The target is a DUF4625 domain-containing protein from Gemmatimonadota: MSLALICGCAVVLAGCEEERTGGEVVGPLGGPRVAESVLALEVIDGVPVGITDIFVQGEDVHLWVHWEDLDPPHEAEAVWFDPSAEQVGFTVLEIRGRAAEQITVFTLELTQFSETGRWDVELYLDGEFQRSHSFLVVDILPG

The starting design is a minibinder of 77 residues: NVYQSEEELGPGIIIYYAKQPKKPTKKVLLQFLLFEILVEEGLKMGMSEEDVTRLVKEIVSKMSEEEIEEMLRILLQ

A model of the two together, with the target as the first chain:
Amino acid sequence: MSLALICGCAVVLAGCEEERTGGEVVGPLGGPRVAESVLALEVIDGVPVGITDIFVQGEDVHLWVHWEDLDPPHEAEAVWFDPSAEQVGFTVLEIRGRAAEQITVFTLELTQFSETGRWDVELYLDGEFQRSHSFLVVDILPG
Amino acid sequence: NVYQSEEELGPGIIIYYAKQPKKPTKKVLLQFLLFEILVEEGLKMGMSEEDVTRLVKEIVSKMSEEEIEEMLRILLQ
Repeated sequence: MSLALICGCAVVLAGCEEERTGGEVVGPLGGPRVAESVLALEVIDGVPVGITDIFVQGEDVHLWVHWEDLDPPHEAEAVWFDPSAEQVGFTVLEIRGRAAEQITVFTLELTQFSETGRWDVELYLDGEFQRSHSFLVVDILPG
Repeated sequence: NVYQSEEELGPGIIIYYAKQPKKPTKKVLLQFLLFEILVEEGLKMGMSEEDVTRLVKEIVSKMSEEEIEEMLRILLQ
């Protein structure tokens, strides 16, 4: 057994420690998942810019989602709720590309008359709830 | 009317975009209609678009649900 194998085991143990963390499930790929999702003011060249959960009337709300371990085709859905908890719409994306890692962006356009207060967006993949985000919409003309 | 588009960002990475047109409530719809009616004349009177927006919000904020529905009926005839 070479010293390189022993050092390789130490480095591999750092990587393999993912499989030994029994209290927090950090293991092999368990199928399609959201690796990251954020709300942002813009998406530029696939990158969320101005990550925030506070928006002004008249701004666009972008839900940027980074998927991992996809096995396309999939149907991704964002469901938008206003401050009255009424569903005001939904956006459906068909993920057709073969890559296991892909990005989806769901956009809600606010106007100067959009309801102010707490909004929610729910994210679904193939009808299965993934997560939700809350955001605040403030008046463009406070006073 | 959902708009979907896609873009390749590099090998094996595809980004999908969709926009959701918001369905307006009756209150929001009335605010849009009143803004469209008042904005040109308001501008002629020296109001900014922000002033017109504020005026429309104030007008509608004082209306009951029944008054909103009646005004919409009149405006959309």

The site spans target strands that include Val88 to Ile95 and Glu101 to Glu109, together with nearby loops bearing Arg96, Phe113 and Leu141. All structures here are generated by computation, and the effects on binding are predicted from them rather than measured. Each round mutates the reference, the best binder so far.

Round 1 places Y16F/Y17F/Q20Y in the binder's second strand. The starting design has no reliable placement on the target, so its contacts are unknown. With these mutations in place, predicted binding is weaker than for the reference. The variant cannot be placed reliably either.

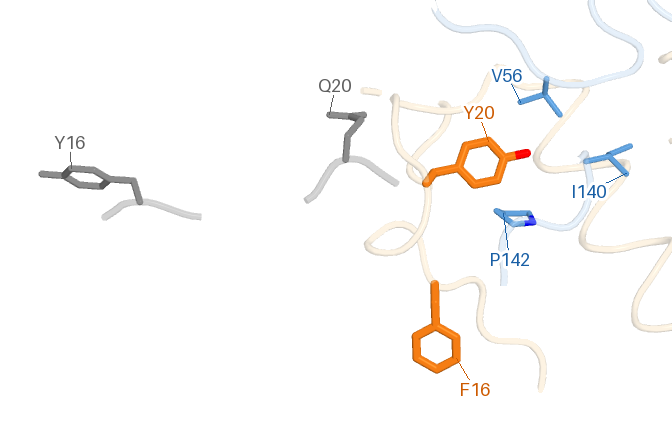
Q20Y and Y16F near target Val56, Ile140 and Pro142, with the old binder overlaid on the new pose, old side chains gray, new ones orange and target residues blue. These views use one predicted model apiece and draw its polar contacts as dashes; the discussion ignores those that don't recur across predictions.

Round 2 makes E6D/A18L/K22R across both binder strands and a loop. For this variant, computed affinity stays about level. No clear binding mode emerges, and the reference stands.

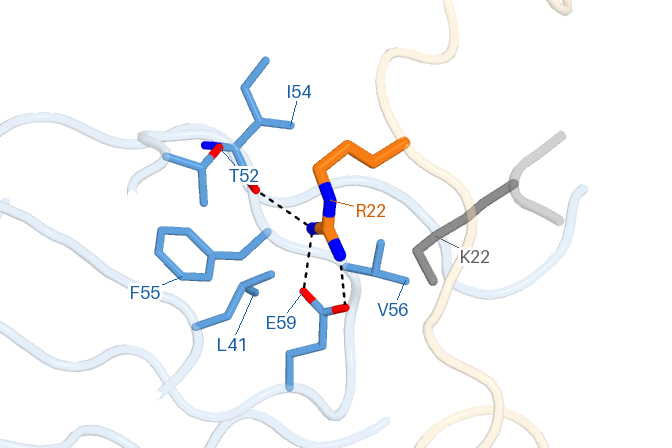
K22R near target Ile54, Phe55 and Glu59, with the old binder overlaid on the new pose.

Round 3 alters both strands and the second helix. The binder bearing Q4Y/Y17E/E50I is predicted to engage the target less tightly than the reference does. Its position is too uncertain to suggest why.

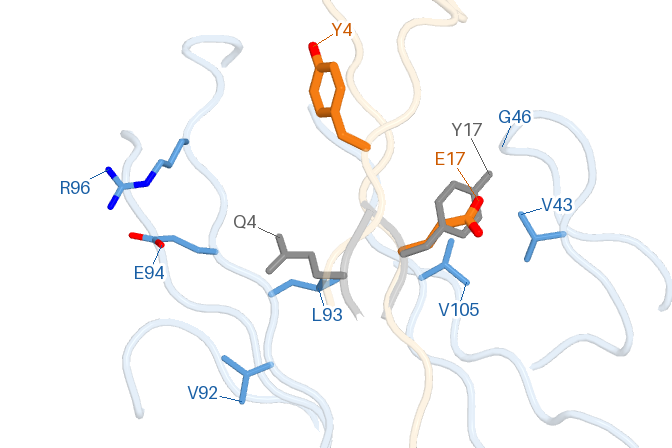
Y17E and Q4Y with target Leu93, Arg96 and Val105.

Round 4 is confined to the strands. The Q4F/L9V/K19N variant, modelled with the target, seems no different as a binder. Its docking remains unresolved, and it is set aside.

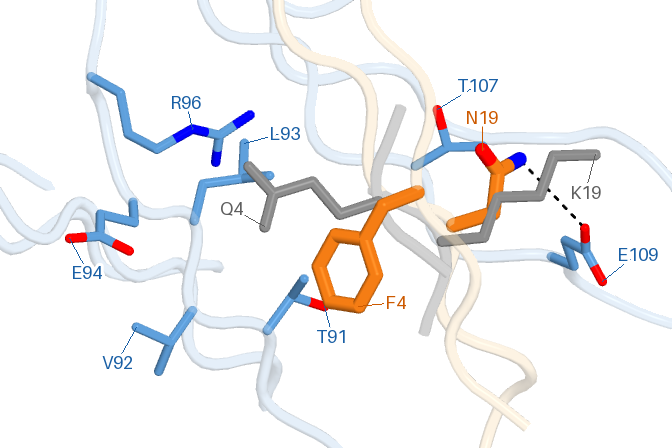
Q4F and K19N with target Leu93, Thr107 and Glu109.

For round 5, consider A18R/F32M/V56M, which adds a charge to the second strand and a methionine to each helix. Expected affinity is neither appreciably raised nor lowered. Contacts remain undefined, and the reference is kept.

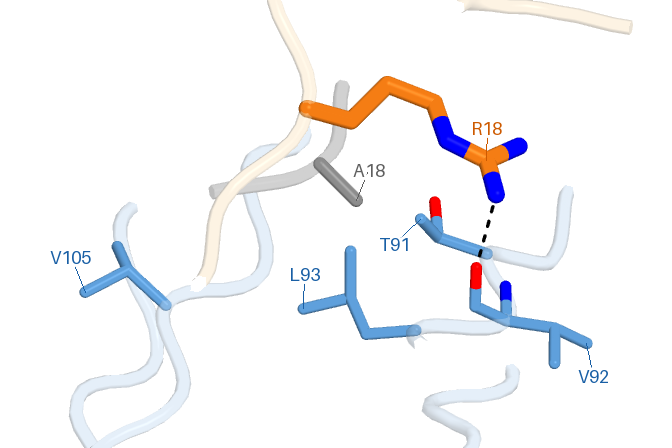
A18R with target Thr91, Leu93 and Val105.

Round 6 brings bulkier residues to a loop, the second strand and the first helix. With G12V/K19W/K27Y in place, modelled binding is weaker, again without a dependable geometry to explain it.

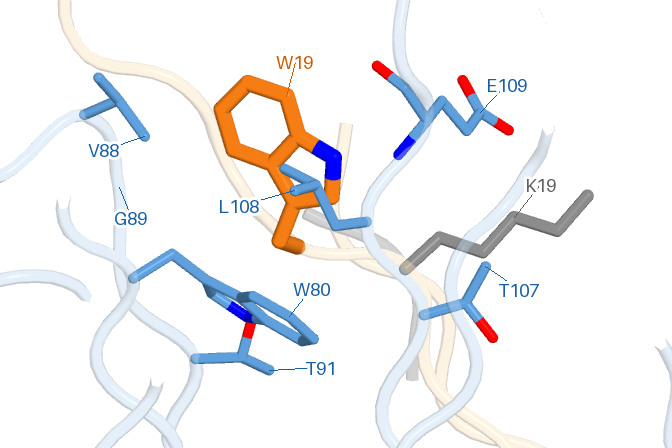
K19W with target Trp80, Thr107 and Glu109.

Round 7 puts short polar side chains in the second strand and both helices. For the K19N/Q31N/T53D variant, predicted affinity falls. The complex is too ill-defined to assign a cause.

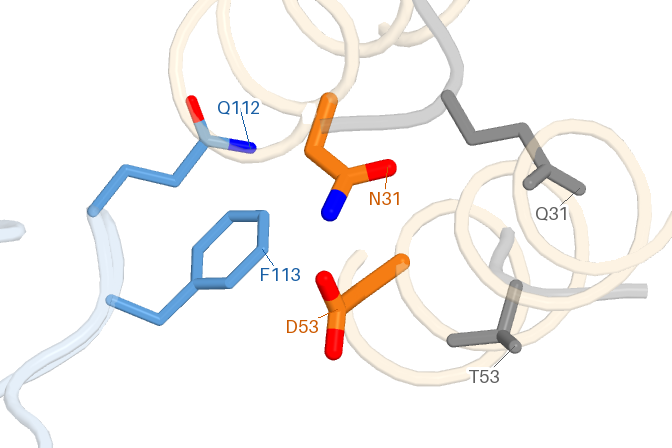
T53D and Q31N near target Gln112 and Phe113, with the old binder overlaid on the new pose.

Round 8 changes the first strand and both helices. The binder bearing L9I/F32W/T53V is expected to hold the target less tightly than the reference does, and where it sits is unclear.

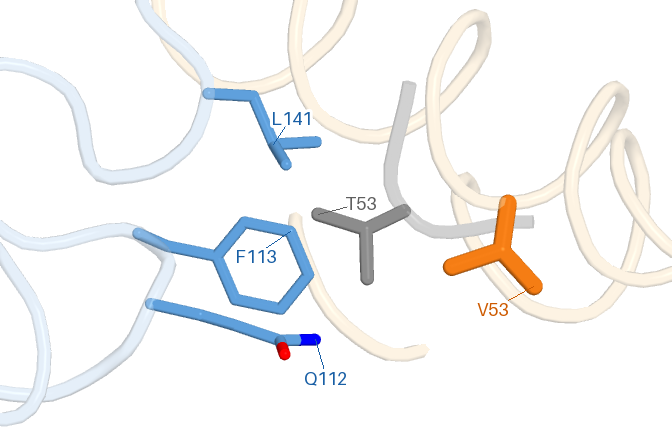
T53V with target Gln112, Phe113 and Leu141.

Round 9 introduces G12P/Y16W/V28H in a loop, the second strand and the first helix. Modelled in complex, this variant is seemingly a weaker binder, with no trustworthy contacts to interpret. The starting design is still the reference.

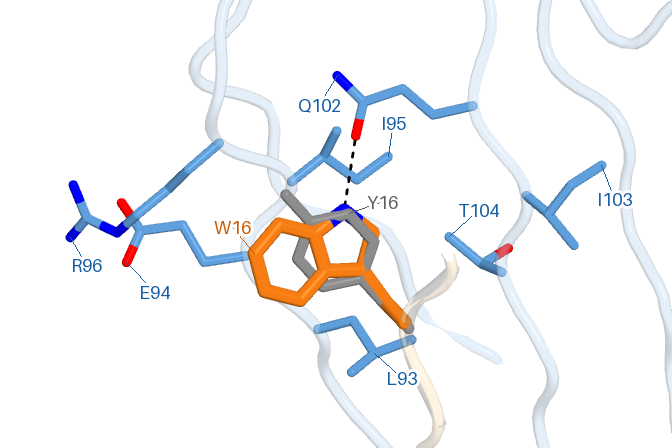
Y16W with target Leu93, Ile95 and Gln102.

For round 10, consider P21K/K23I/T25S, all in the loop between the second strand and the first helix. Predicted affinity is raised, and the variant becomes the reference. The binder now has a defined position, its second strand paired with the target strand around Ile103. Yet binder Lys21 only grazes target Glu109, binder Ser25 only grazes target Glu115, and binder Ile23 has no consistent partner. Such contacts hardly explain the gain. Removing proline may free the backbone to pair, but no variant tests that alone.

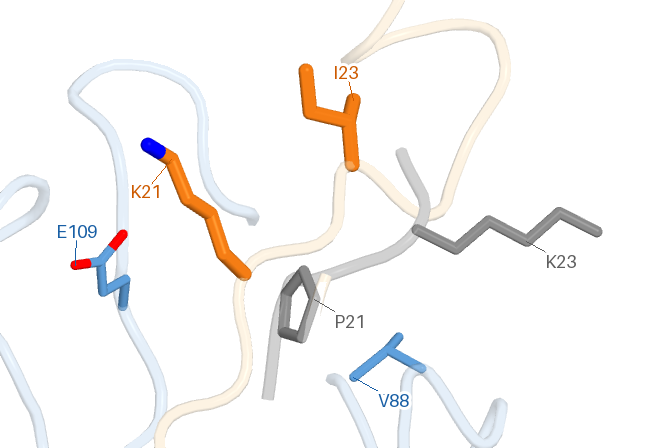
P21K and K23I with target Val88 and Glu109.

Round 11 makes Q4E/I14W/K21R. In the reference, binder Gln4 hydrogen-bonds to the backbone of target Val92 and rests against Leu93. The backbone of binder Ile14 bonds to target Gln102 and Ile103, while binder Lys21 brushes target Glu109. With these mutations in place, predicted binding is far weaker. The defined pose is lost, perhaps because a charge beside target Leu93, or a bulky indole on the pairing strand, is hard to accommodate.

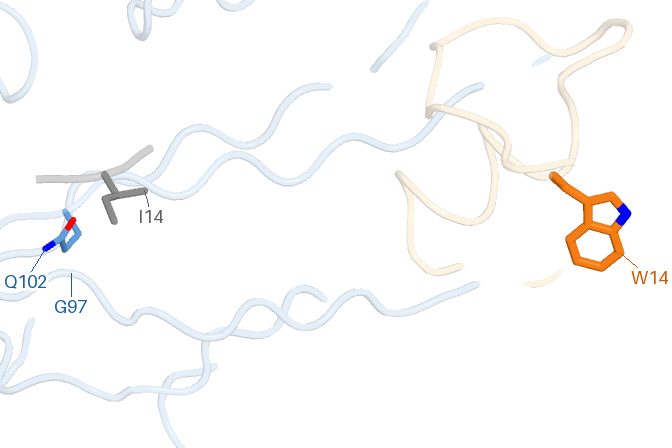
I14W near target Gly97 and Gln102, with the variant overlaid on the earlier design's pose.

Round 12 applies V28A/F35I/E50F to the helices. Binder Val28 lies against target Phe113 and Glu115, binder Phe35 against Phe113, and binder Glu50 against target Leu141. For this variant, computed affinity falls. Its placement becomes uncertain, possibly because two smaller side chains cover target Phe113 less well, although E50F may also contribute.

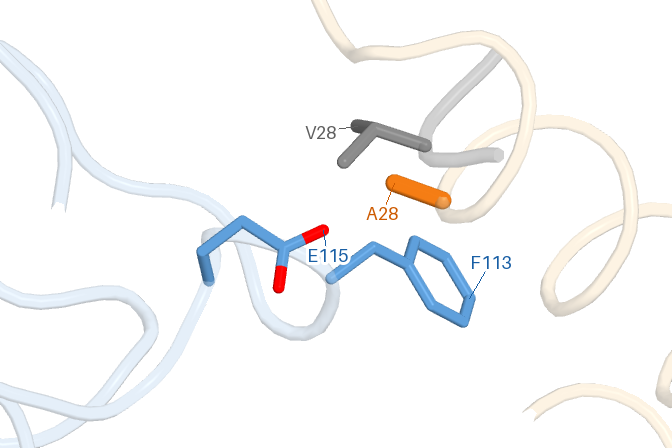
V28A with target Phe113 and Glu115.

Round 13 makes Q4I/K22P/F35Y. Beforehand, binder Gln4 contacts target Val92 and Leu93, binder Lys22 just reaches target Val88, and binder Phe35 meets target Phe113. The binder bearing these mutations is predicted to engage the target far more tightly, and becomes the reference.

Binder Pro22 now nestles against target Val88, Leu108 and Trp119. Binder Ile4 gives up the hydrogen bond but stays against Leu93, and binder Tyr35 stays against Phe113. Elsewhere, binder Gln20 gains a hydrogen bond to the backbone of target Phe90, while binder Ile13 leaves target Ala99 and binder Lys19 loses its salt bridge to target Glu109. Proline's compact nonpolar ring plausibly suits the hydrophobic patch better than lysine and stiffens the loop, but the credit belongs to the three mutations together.

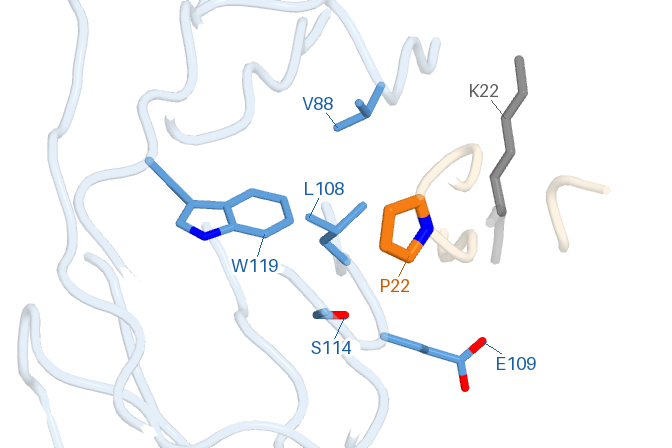
K22P with target Val88, Leu108 and Trp119.

Round 14 introduces Y17D/E50D/K57S. Binder Tyr17 leans on target Val105, and binder Glu50 on target Leu141. Binder Lys57 hydrogen-bonds to target Gln57 and the Gln112 backbone, lies along Phe113 and forms a salt bridge with Asp139. The variant, modelled in complex, is seemingly a far weaker binder.

Binder Ser57 only skims Phe113, while binder Asp50 still meets Leu141. The pose shifts and strand contacts grow, with binder Asp17 reaching target Thr91, Leu93 and Val105 to Thr107. However, binder Ile4, Glu6 and Gly12 lose their respective links to target Leu93, Arg96 and Ala99. Losing the lysine's network, and adding negative charge against an acidic target, probably outweighs the new contacts.

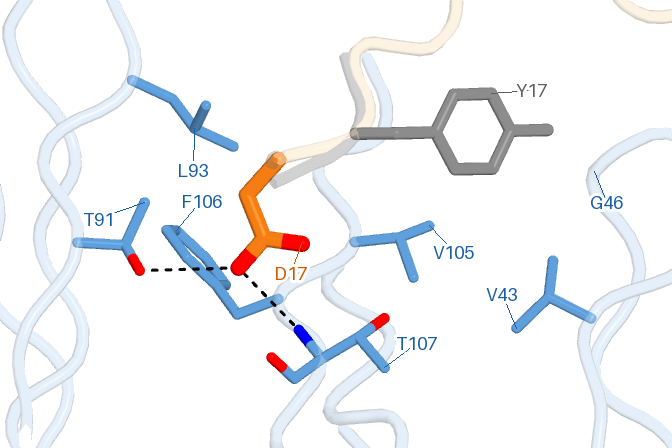
Y17D with target Thr91, Leu93, Val105 and Thr107.

For round 15, consider Y16L/A18M/Q31Y. Binder Tyr16 fits against target Leu93, Ile95, Gln102 and Thr104 and hydrogen-bonds to the backbone of Arg96 and Gly97. Binder Ala18 touches target Thr91 and Leu93, and binder Gln31 touches target Phe113. Relative to the reference, predicted affinity is greatly lowered.

Binder Leu16 and Met18 preserve the strand pairing, binder Tyr31 still meets Phe113, and binder Lys21 settles against target Glu109. But Leu16 lacks the tyrosine's bonds to the target loop, binder Glu6 loses its salt bridge to Arg96, and binder Gly12 its bonds to Ala99 and Gln102. The tyrosine may organize this end of the interface, though crowding by the other two mutations cannot be excluded.

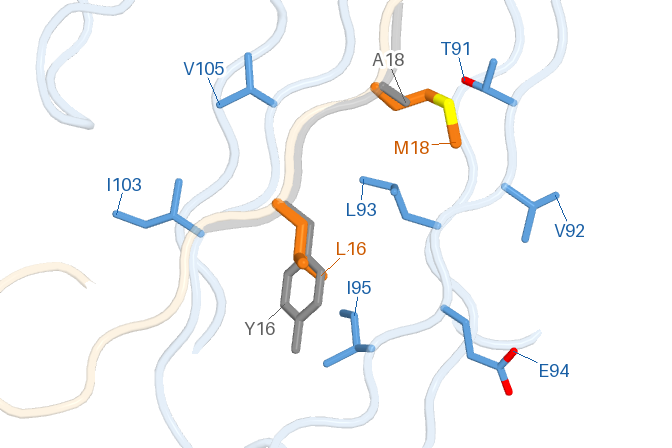
Y16L and A18M with target Thr91, Leu93, Ile95 and Val105.

Round 16 makes G12R/Q20S/K21I. Binder Gly12 bonds through its backbone to target Ala99 and Gln102. Binder Gln20 pairs with target Thr107 and Glu109, touches Gly89, and hydrogen-bonds to Thr91 and the Phe90 backbone. Binder Lys21 lightly contacts target Val88, Leu108 and Glu109. With these mutations in place, computed binding is weaker.

Binder Arg12 loses the glycine's bonds, Ser20 keeps the pairing but neither side-chain bond, and Ile21 stays peripheral. Target Gln102 exchanges a bond with binder Ile14 for one with Tyr16, and binder Ile15 leaves target Val105. Glycine's flexibility and glutamine's reach are the likely losses.

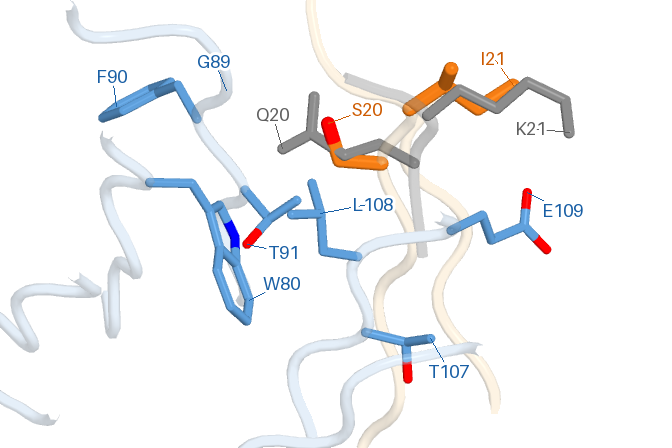
Q20S and K21I with target Gly89, Phe90, Thr91 and Glu109.

The best design overall is that of round 13, carrying Q4I/P21K/K22P/K23I/T25S/F35Y. It is predicted to bind far better than the start, through a confidently modelled interface.

Its sequence is: NVYISEEELGPGIIIYYAKQKPIPSKKVLLQFLLYEILVEEGLKMGMSEEDVTRLVKEIVSKMSEEEIEEMLRILLQ

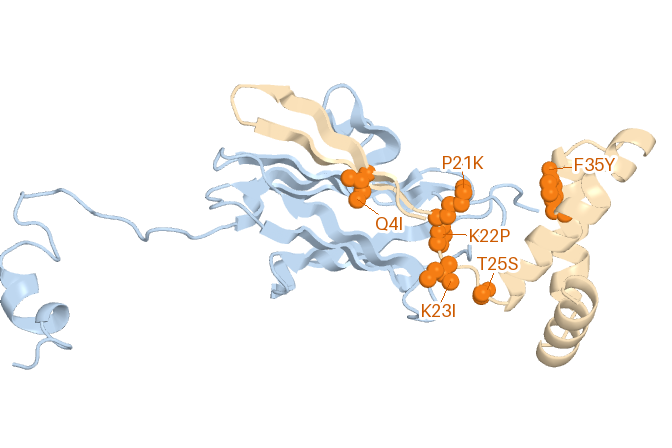
The whole final complex, target pale blue and binder pale orange, with side chains that differ from the start as orange spheres.

The predictions favor a binder whose strand, from Ile14 to Gln20, pairs backbone to backbone with target Ile103 to Glu109. At one end they favor a flexible Gly12 and a Tyr16 that both packs and hydrogen-bonds, supported by nonpolar Ile4 on target Leu93 and acidic Glu6 beside target Arg96. Toward the other they favor a small Ala18, a long polar Gln20, and a compact Pro22 against target Val88, Leu108 and Trp119. On the binder's helices, Val28, Phe32, Tyr35 and Val56 supply hydrophobic cover for target Phe113, while Lys57 offers a long positive side chain to target Asp139.

Because mutations come in groups, these individual preferences are inferences. The predictions argue against acids at binder positions 4 and 17, added bulk at 12, 14 and 18, reduced cover for target Phe113, and shortening the hydrogen-bonding side chains at binder positions 16, 20 and 57.